# Tuning an antibody against an anti-sigma factor antagonist

The binder covers a mostly helical surface, with adjoining loops, on an anti-sigma factor antagonist from Armatimonadota. It is an antibody Fv, numbered sequentially along each chain. All structures and binding outcomes here are computed, not measured.

Target sequence: MNAAQLTVNNRPTDKGALIEAVGEVDLTTVGQLREPVLEAVNNGSKSAVIVDLSRVDFIDSAGLALLVEARKRLAPDARPLHILLTPGRQPERVLRLGRFDTIMNLAYDFADIA

Starting binder: VH: QVQLQESGPGLVKPSETLSLTCTVSGGSISSRGISWGWIRQPPGKGLEWIGSILEIGIAFYNPSLKSRVTISVDTSKNQFSLKMNSMTAADTAVYYCARSGESDFSEPFSFFNLAFDYWGQGTLVTVSS VL: QSALTQPPSVSGAPGQRVAISCTGSSADGDDYGGVHWYQQLPRTAPKLLIYGNNKRASGVPDRFSGSQSGTSASLVITGLQPEDEADYFCQSLKLSTFSNVFGTGTKVTVL

Co-folded model of the target and the binder:
């Protein structure tokens, strides 16, 4: 099976809007993640946005571009962008290699998000 | 010196899958900090990046081609390969394999901003019925 | 996918200076990584000249230089020689798609 699959759920939390993704993020699935991420970016004027990739097995350039877009849209209001990761999984390795930690907050546990 | 050599068919029928292999000599395909890519050039036209495979086995692709492209590595043969499905006449081009050396880690995203310092000689692939 | 825009051609006499611009599309203006430059002689593979805006690749003569200002990058060839007659391409990472994009290409003619 070569088709990527993605499940996305979103809910408010006391730390901001939480968008949870499970599966693979690529050009064919990224729209499912993009919609709730941009909604949270546009509608929560002061709150943080949390993208949970800890159960994502794979992220490609389409997914990376979405994270950069979210960061750019949040920056004028100084709103935090947090990315939840599982150590050693592909998304964590890709984000660390690309130095995404210099422009957004990479965390491994929801409890650690301030 | 690192050398790259493309191999594969020069003629592909419309709707068929292109398979190309790049053989690397004078260096290891598993070298750290090194990425491997495919670029094409239609006759008389410019260069188009197809995709690359990074040090840690992550492939990333030109978004306009992503749905029909796969790049893979065979470390035992010191080779990487391109598969491109559903070929059409518009895909007729010279196909190059290439290497990108160490990134400048002082910039964010620099590992993805590939500078191709070694190229194969290129192989013409014609899509014709 | 947008290409980086270059003039189709530039020309100069031997010994003169030529410059080639490389500009991102208006939709993506400032969202590119460092710019790389390639020389392509007829029927040969491209050769890396400049990487990271201004660093010369190994074996590239000092008469080739690169710079970046704002949304535009430039390749400059001083002391133009007959063997510099070739096509030149810029290339960079487009951040909005996280993809490597080549410029439209510039033919340099030595008069």
């Amino acid at each position: 099976m070569n088709a990527a699959q993605l499940t996305v759920n979103n809910r408010p939390t006391d730390k901001g809007a939480l968008i949870e993704a499970v599966g693979e993020v690529d050009l064919t699935t990224v729209g499912q993640l993009r919609e709730p991420v941009l909604e949270a970016v546009n509608n929560g004027s002061k709150s943080a946005v949390i993208v949970d990739l800890s159960r994502v097995d794979f992220i490609d350039s389409a997914g990376l571009a979405l994270l950069v877009e979210a960061r750019k849209r949040l920056a004028p209001d100084a709103r935090p962008l947090h990315i939840l990761l599982t150590p050693g999984r592909q998304p964590e390795r890709v984000l660390r290699l690309g130095r995404f930690d210099t422009i957004m907050n990479l965390a491994y546990d929801f409890a650690d998000i301030a | 010196q690192v050398q790259l050599q493309e191999s594969g068919p020069g003629l592909v029928k419309p709707s068929e899958t292109l398979s190309l292999t790049c053989t690397v000599s004078g260096g290891s395909i598993s070298s750290r900090g090194i990425s491997w890519g495919w670029i094409r050039q239609p006759p008389g036209k410019g260069l188009e990046w197809i995709g690359s495979i990074l040090e840690i086995g992550i492939a990333f692709y030109n978004p306009s081609l992503k749905s029909r492209v796969t790049i893979s590595v065979d470390t035992s043969k010191n080779q990487f390969s391109l598969k491109m499905n559903s070929m059409t006449a518009a895909d007729t081009a010279v196909y190059y394999c290439a290497r990108s050396g160490e990134s400048d880690f002082s910039e964010p995203f620099s590992f993805f901003n590939l500078a191709f310092d070694y190229w194969g000689q290129g192989t013409l692939v014609t899509v014709s019925s | 996918q947008s290409a980086l825009t270059q003039p189709p051609s530039v020309s100069g006499a031997p010994g003169q200076r030529v410059a080639i611009s490389c500009t991102g599309s208006s939709a993506d203006g400032d969202d590119y990584g460092g710019v790389h430059w390639y020389q392509q002689l007829p029927r040969t593979a491209p050769k890396l000249l400049i990487y990271g805006n201004n660093k010369r690749a190994s074996g590239v003569p000092d008469r080739f230089s690169g710079s970046q200002s704002g949304t535009s990058a430039s390749l400059v060839i001083t002391g133009l020689q007959p063997e510099d007659e070739a096509d030149y391409f810029c290339q960079s990472l487009k951040l909005s798609t996280f993809s490597n994009v080549f410029g439209t290409g510039t033919k340099v003619t030595v008069l």

Each round mutates the parent, meaning the best design so far.

## 1. Heavy-chain G101R

Is the G101R variant a stronger binder than the parent? Yes, it is predicted to be stronger, and it becomes the parent. Neither glycine nor arginine at this CDR-H3 position steadily touches the target, so contacts do not explain the gain.

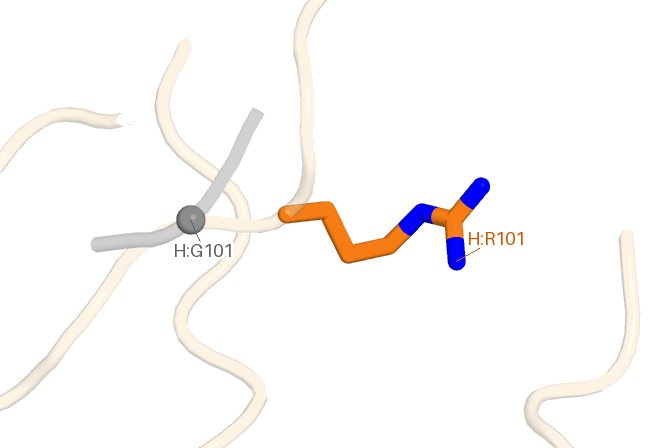
Heavy-chain G101R, with no target residue in range; close-ups show old side chains gray, new ones orange and target residues blue. Here and below, any dashes link polar atoms that lie close in one sampled model; the description keeps to bonds found in a majority of the models.

## 2. Heavy-chain F105W

Following F105W, how does binding compare with the parent's? It is predicted to be comparable, so the parent stays. In CDR-H3, phenylalanine rests against target Leu97 and makes a backbone hydrogen bond to target Arg99. Tryptophan only grazes that arginine, suggesting these contacts are dispensable.

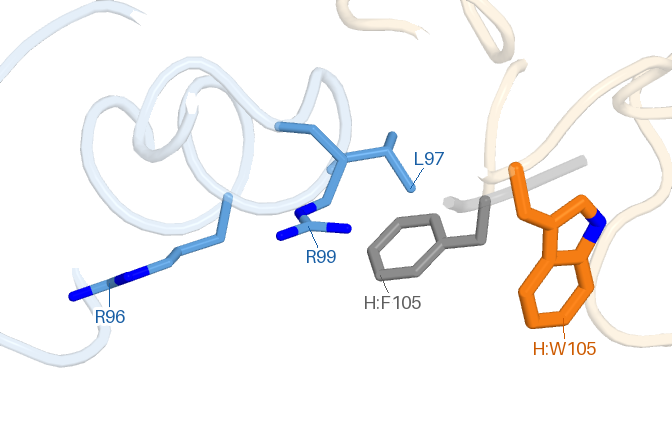
Heavy-chain F105W beside target Arg96, Leu97 and Arg99.

## 3. Heavy-chain F112K

Is F112K likely to make the binder stickier? No, it is predicted to be far less sticky and is dropped. This CDR-H3 phenylalanine lies against target Leu64, Val94 and Gly98. With lysine, the binder cannot be placed reliably, probably because a charge suits this nonpolar patch poorly.

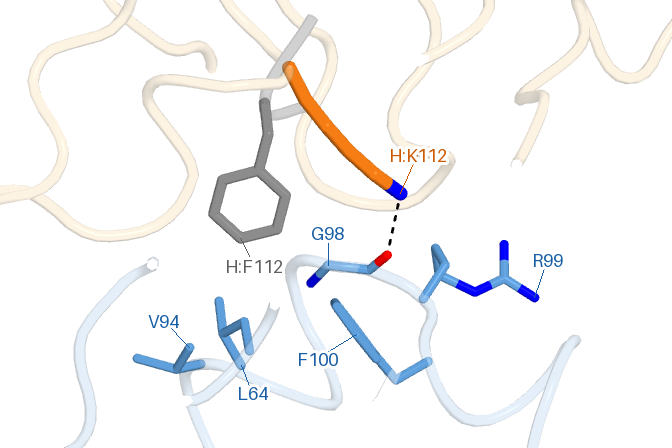
Heavy-chain F112K with target Leu64, Val94 and Gly98.

## 4. Heavy-chain E55Q

Is the E55Q variant a stronger binder? No, its predicted binding is equivalent, and the parent stays. The CDR-H2 glutamate has no steady contact, while glutamine brushes target Leu97. Elsewhere, target Lys72 trades its salt bridge with light-chain Asp31 for one with light-chain Asp28, plausibly an even exchange.

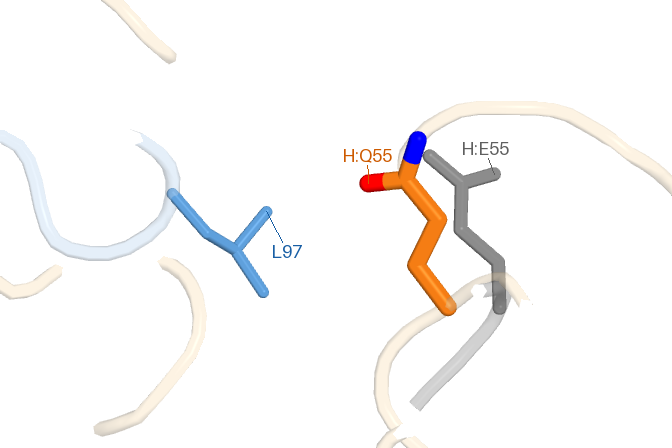
Heavy-chain E55Q near target Leu97.

## 5. Light-chain F98T

After F98T, how does the binder compare? It is predicted to bind far worse and is discarded. The CDR-L3 ring spans target Ser61, Leu64, Ala65, Val68 and Phe100. Threonine leaves the binding geometry uncertain, and is probably too small and polar to cover that surface.

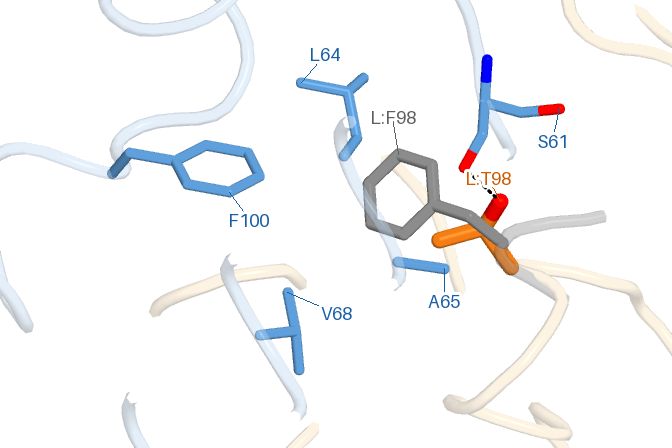
Light-chain F98T with target Ser61, Leu64, Ala65, Val68 and Phe100.

## 6. Light-chain T97I

Is T97I likely to make the binder stickier? Yes, predicted binding improves, and the mutation is kept. Both residues at this CDR-L3 position only skim target Ser61 and Ala65. Isoleucine keeps threonine's branching without its hydroxyl, which may suit the site, though the contacts reveal no cause.

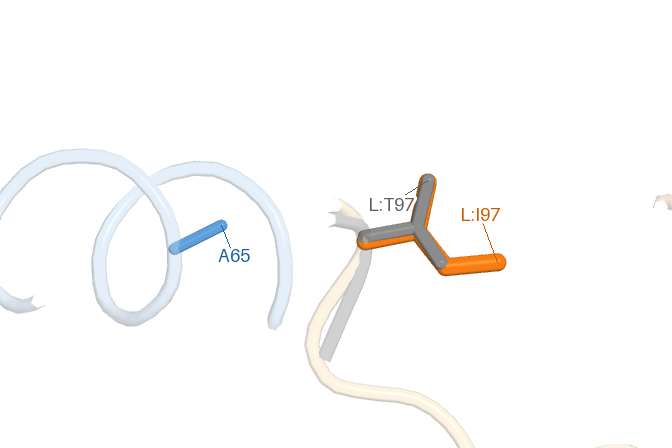
Light-chain T97I beside target Ala65.

## 7. Heavy-chain F112V

Does F112V give a stronger binder? No, it is predicted to be much weaker and is dropped. Phenylalanine reaches target Val94 and Gly98, whereas valine holds no steady contact. Heavy-chain Phe111 picks up target Leu64 and Gly98, but heavy-chain Phe105 loses target Arg99. Alongside the lysine result, this suggests that position 112 needs bulk as well as hydrophobicity.

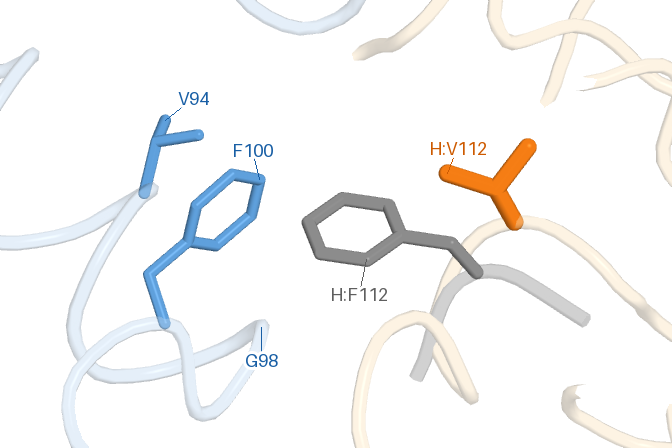
Heavy-chain F112V with target Val94, Gly98 and Phe100.

## 8. Light-chain I97Q

Following I97Q, how does binding compare? It is predicted to be worse, so isoleucine stays. Glutamine keeps the same faint contact with target Ser61 and Ala65. Its polarity or lack of branching near the backbone may be the cost.

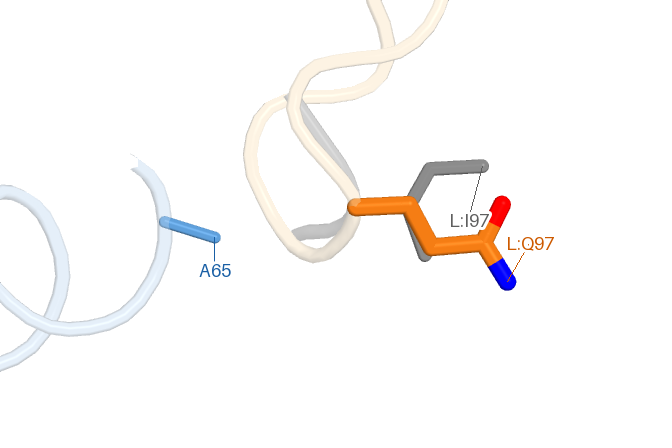
Light-chain I97Q beside target Ala65.

## 9. Heavy-chain F109Y and light-chain L95R

Are F109Y and L95R likely to make the binder stickier? No, predicted binding falls sharply, and neither is kept. In CDR-H3, tyrosine preserves phenylalanine's contacts with target Val68, Gly98, Phe100 and Ile103. In CDR-L3, arginine loses leucine's light touch on target Ala65, Val68 and Lys72.

Heavy-chain Pro108 gains target Ile103, while heavy-chain Phe105 and Phe112 stop packing against target Arg99 and Val94, respectively. This round alone cannot assign blame.

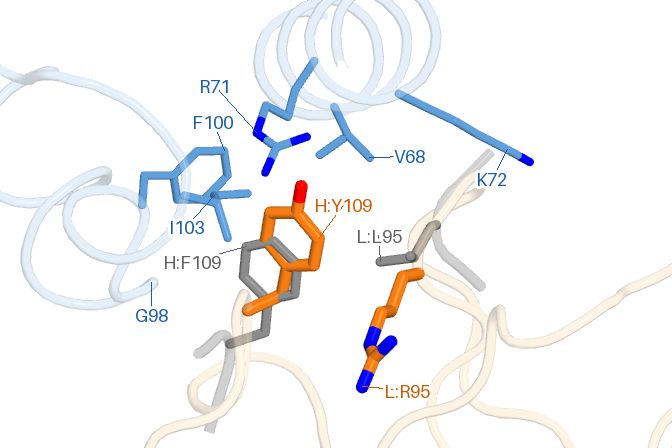
Heavy-chain F109Y and light-chain L95R with target Val68, Lys72, Phe100 and Ile103.

## 10. Light-chain I97R

Is the I97R variant a stronger binder? No, it is predicted to be weaker and is set aside. Like isoleucine, arginine merely brushes target Ser61 and Ala65. Threonine, glutamine and arginine all trail isoleucine, suggesting a nonpolar preference that the contacts do not capture.

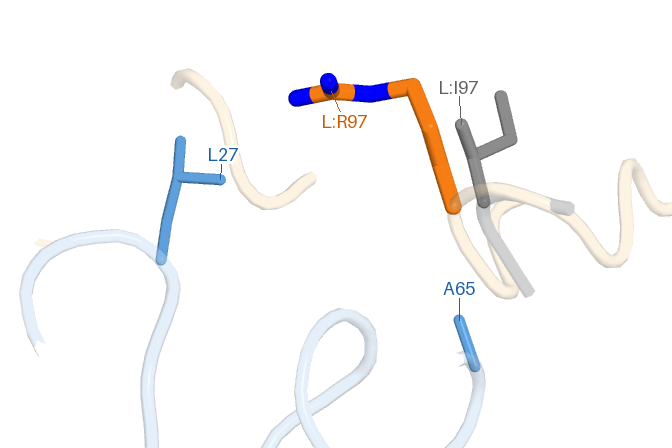
Light-chain I97R near target Leu27 and Ala65.

## 11. Heavy-chain F109Y

With F109Y alone, how does the binder compare? It is predicted to bind comparably, and the parent stays. Either ring nestles against target Val68, Phe100 and Ile103, and the main-chain hydrogen bond with target Gly98 persists. Heavy-chain Pro108 again gains target Ile103. Since the hydroxyl is tolerated, round 9's loss probably comes from light-chain L95R, alone or in combination.

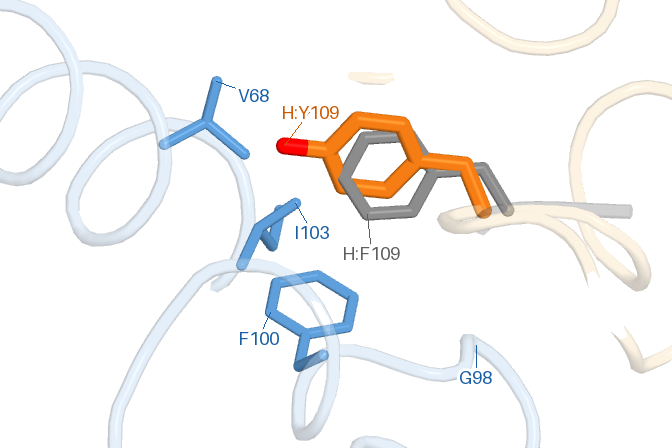
Heavy-chain F109Y with target Val68, Gly98, Phe100 and Ile103.

## 12. Heavy-chain E55D and L114I

Are E55D and L114I likely to make the binder stickier? Yes, it is predicted to be stickier, and both are carried forward. Unlike glutamate, the shorter aspartate grazes target Arg93 and Leu97, and its charge may suit the arginine. Position 114 in CDR-H3 has no steady contact before or after.

Heavy-chain Ile58 replaces heavy-chain Leu54 against target Leu97, and heavy-chain Pro108 meets target Ile103. Neither mutation can be credited separately.

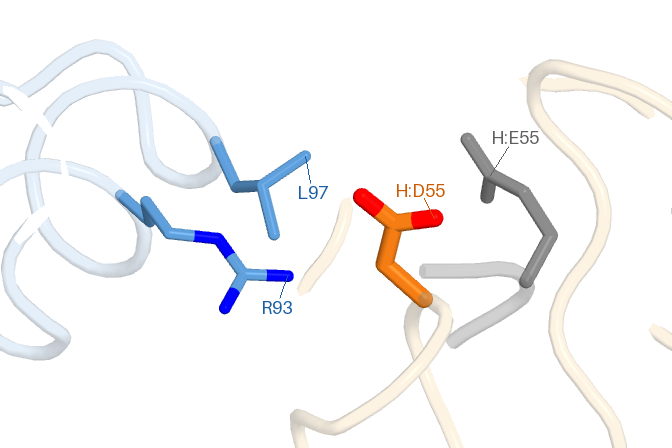
Heavy-chain E55D near target Arg93 and Leu97, with the old binder overlaid on the new pose.

## 13. Light-chain S96T

Does S96T give a stronger binder? No, predicted binding is equivalent, so serine stays. Both small residues in CDR-L3 just reach target Ala65, and the added methyl group seems to matter little.

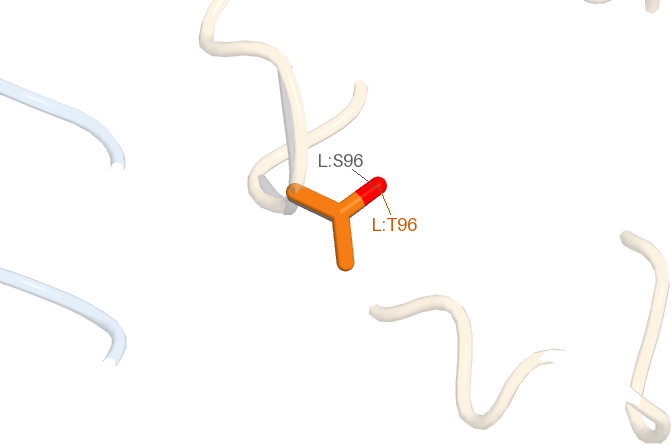
Light-chain S96T, with no target residue close enough to draw.

## 14. Heavy-chain F105L and F109R

Following F105L and F109R, how does binding compare? It is predicted to be far worse, and both are dropped. In the parent, heavy-chain Phe105 engages target Arg99, while heavy-chain Phe109 covers target Val68, Phe100 and Ile103. The variant has no dependable bound arrangement. Putting a charge on that hydrophobic patch is a plausible cause, but neither mutation is tested alone.

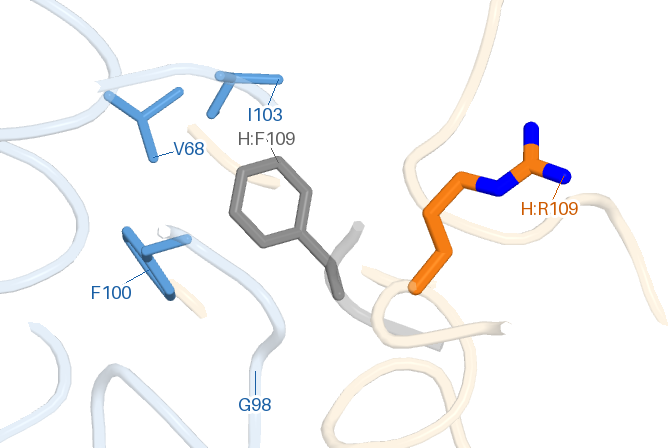
Heavy-chain F109R overlaid on the earlier pose, with target Val68, Gly98, Phe100 and Ile103.

## 15. Light-chain D30A

Is D30A likely to make the binder stickier? No, predicted binding is about unchanged, and the parent stays. Neither residue at this CDR-L1 position steadily meets the target. Target Lys72 loses its salt bridge with light-chain Asp31 and its backbone hydrogen bond with light-chain Gly29, so these links may contribute little. Heavy-chain Phe105 gains target Leu97 as heavy-chain Phe112 loses target Leu64.

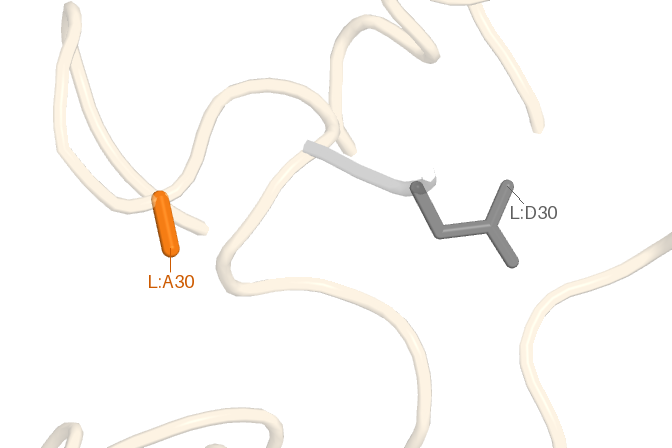
Light-chain D30A, with the old binder overlaid on the new pose and no target residue in range.

## 16. Light-chain G29R and D30N

Do G29R and D30N give a stronger binder? No, it is predicted to be equivalent, and neither is kept. Arginine gives up glycine's backbone hydrogen bond to target Lys72, and position 30 still lacks steady contact. Heavy-chain Leu54 and Phe105 gain target Leu97, while heavy-chain Phe112 loses target Leu64. This stretch of CDR-L1 appears tolerant.

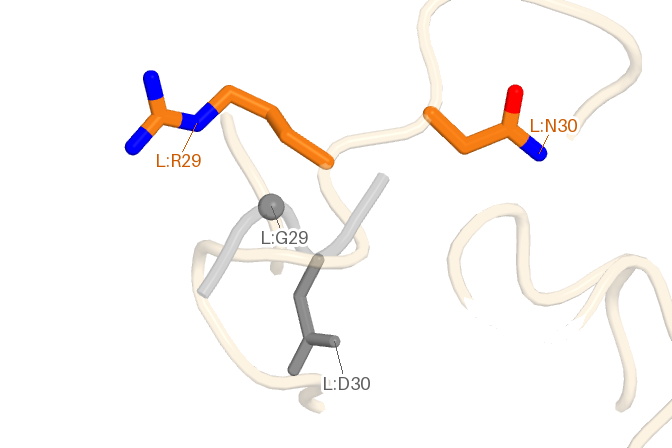
Light-chain G29R and D30N, with the old binder overlaid on the new pose and no target residue in range.

## 17. Light-chain S96M

After S96M, how does the binder compare? It is predicted to bind worse, so serine stays. Methionine, like serine, only grazes target Ala65. Heavy-chain Leu54 replaces heavy-chain Ile58 against target Leu97, and heavy-chain Phe112 loses target Leu64. Since threonine is tolerated, the longer side chain may be disturbing the fit indirectly.

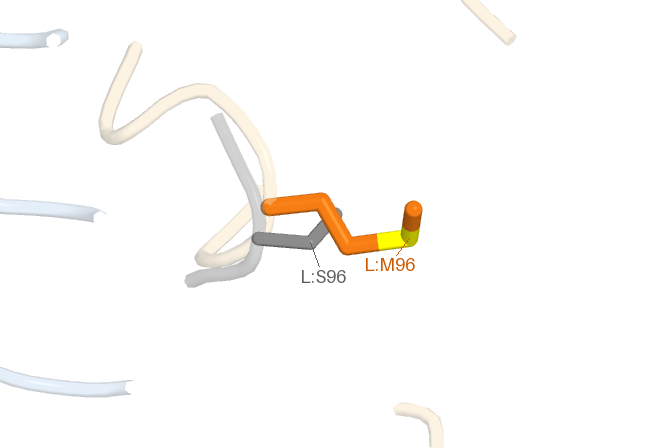
Light-chain S96M, with no target residue close enough to draw.

## What this target wants

The best design carries heavy-chain E55D, G101R and L114I with light-chain T97I. It is predicted to bind far better than the start, through a confidently modelled interface.

Final binder: VH: QVQLQESGPGLVKPSETLSLTCTVSGGSISSRGISWGWIRQPPGKGLEWIGSILDIGIAFYNPSLKSRVTISVDTSKNQFSLKMNSMTAADTAVYYCARSRESDFSEPFSFFNIAFDYWGQGTLVTVSS VL: QSALTQPPSVSGAPGQRVAISCTGSSADGDDYGGVHWYQQLPRTAPKLLIYGNNKRASGVPDRFSGSQSGTSASLVITGLQPEDEADYFCQSLKLSIFSNVFGTGTKVTVL

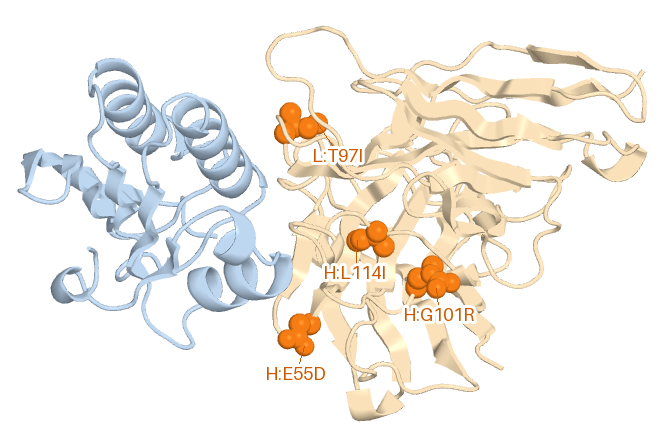
The final complex, with the target pale blue, the binder pale orange and mutated side chains as orange spheres.

The predictions favor large aromatic side chains over the target's hydrophobic patch. Light-chain Phe98 covers target Leu64, Val68 and Phe100, and heavy-chain Phe112 covers target Leu64, Val94 and Gly98. Heavy-chain position 109 accepts phenylalanine or tyrosine against target Val68, Phe100 and Ile103. Heavy-chain Ile58 and Phe111 add nonpolar contact, and heavy-chain Lys66 pairs with target Asp60, though these positions go untested.

The predicted gains come from positions with little direct contact: isoleucine at light-chain 97, arginine at heavy-chain 101, and heavy-chain Asp55 together with Ile114. Polar links to target Lys72 appear optional.

The predictions disfavor shrinking the central rings or replacing them with charges, polar residues at light-chain 97, methionine at light-chain 96 and, probably, arginine at light-chain 95.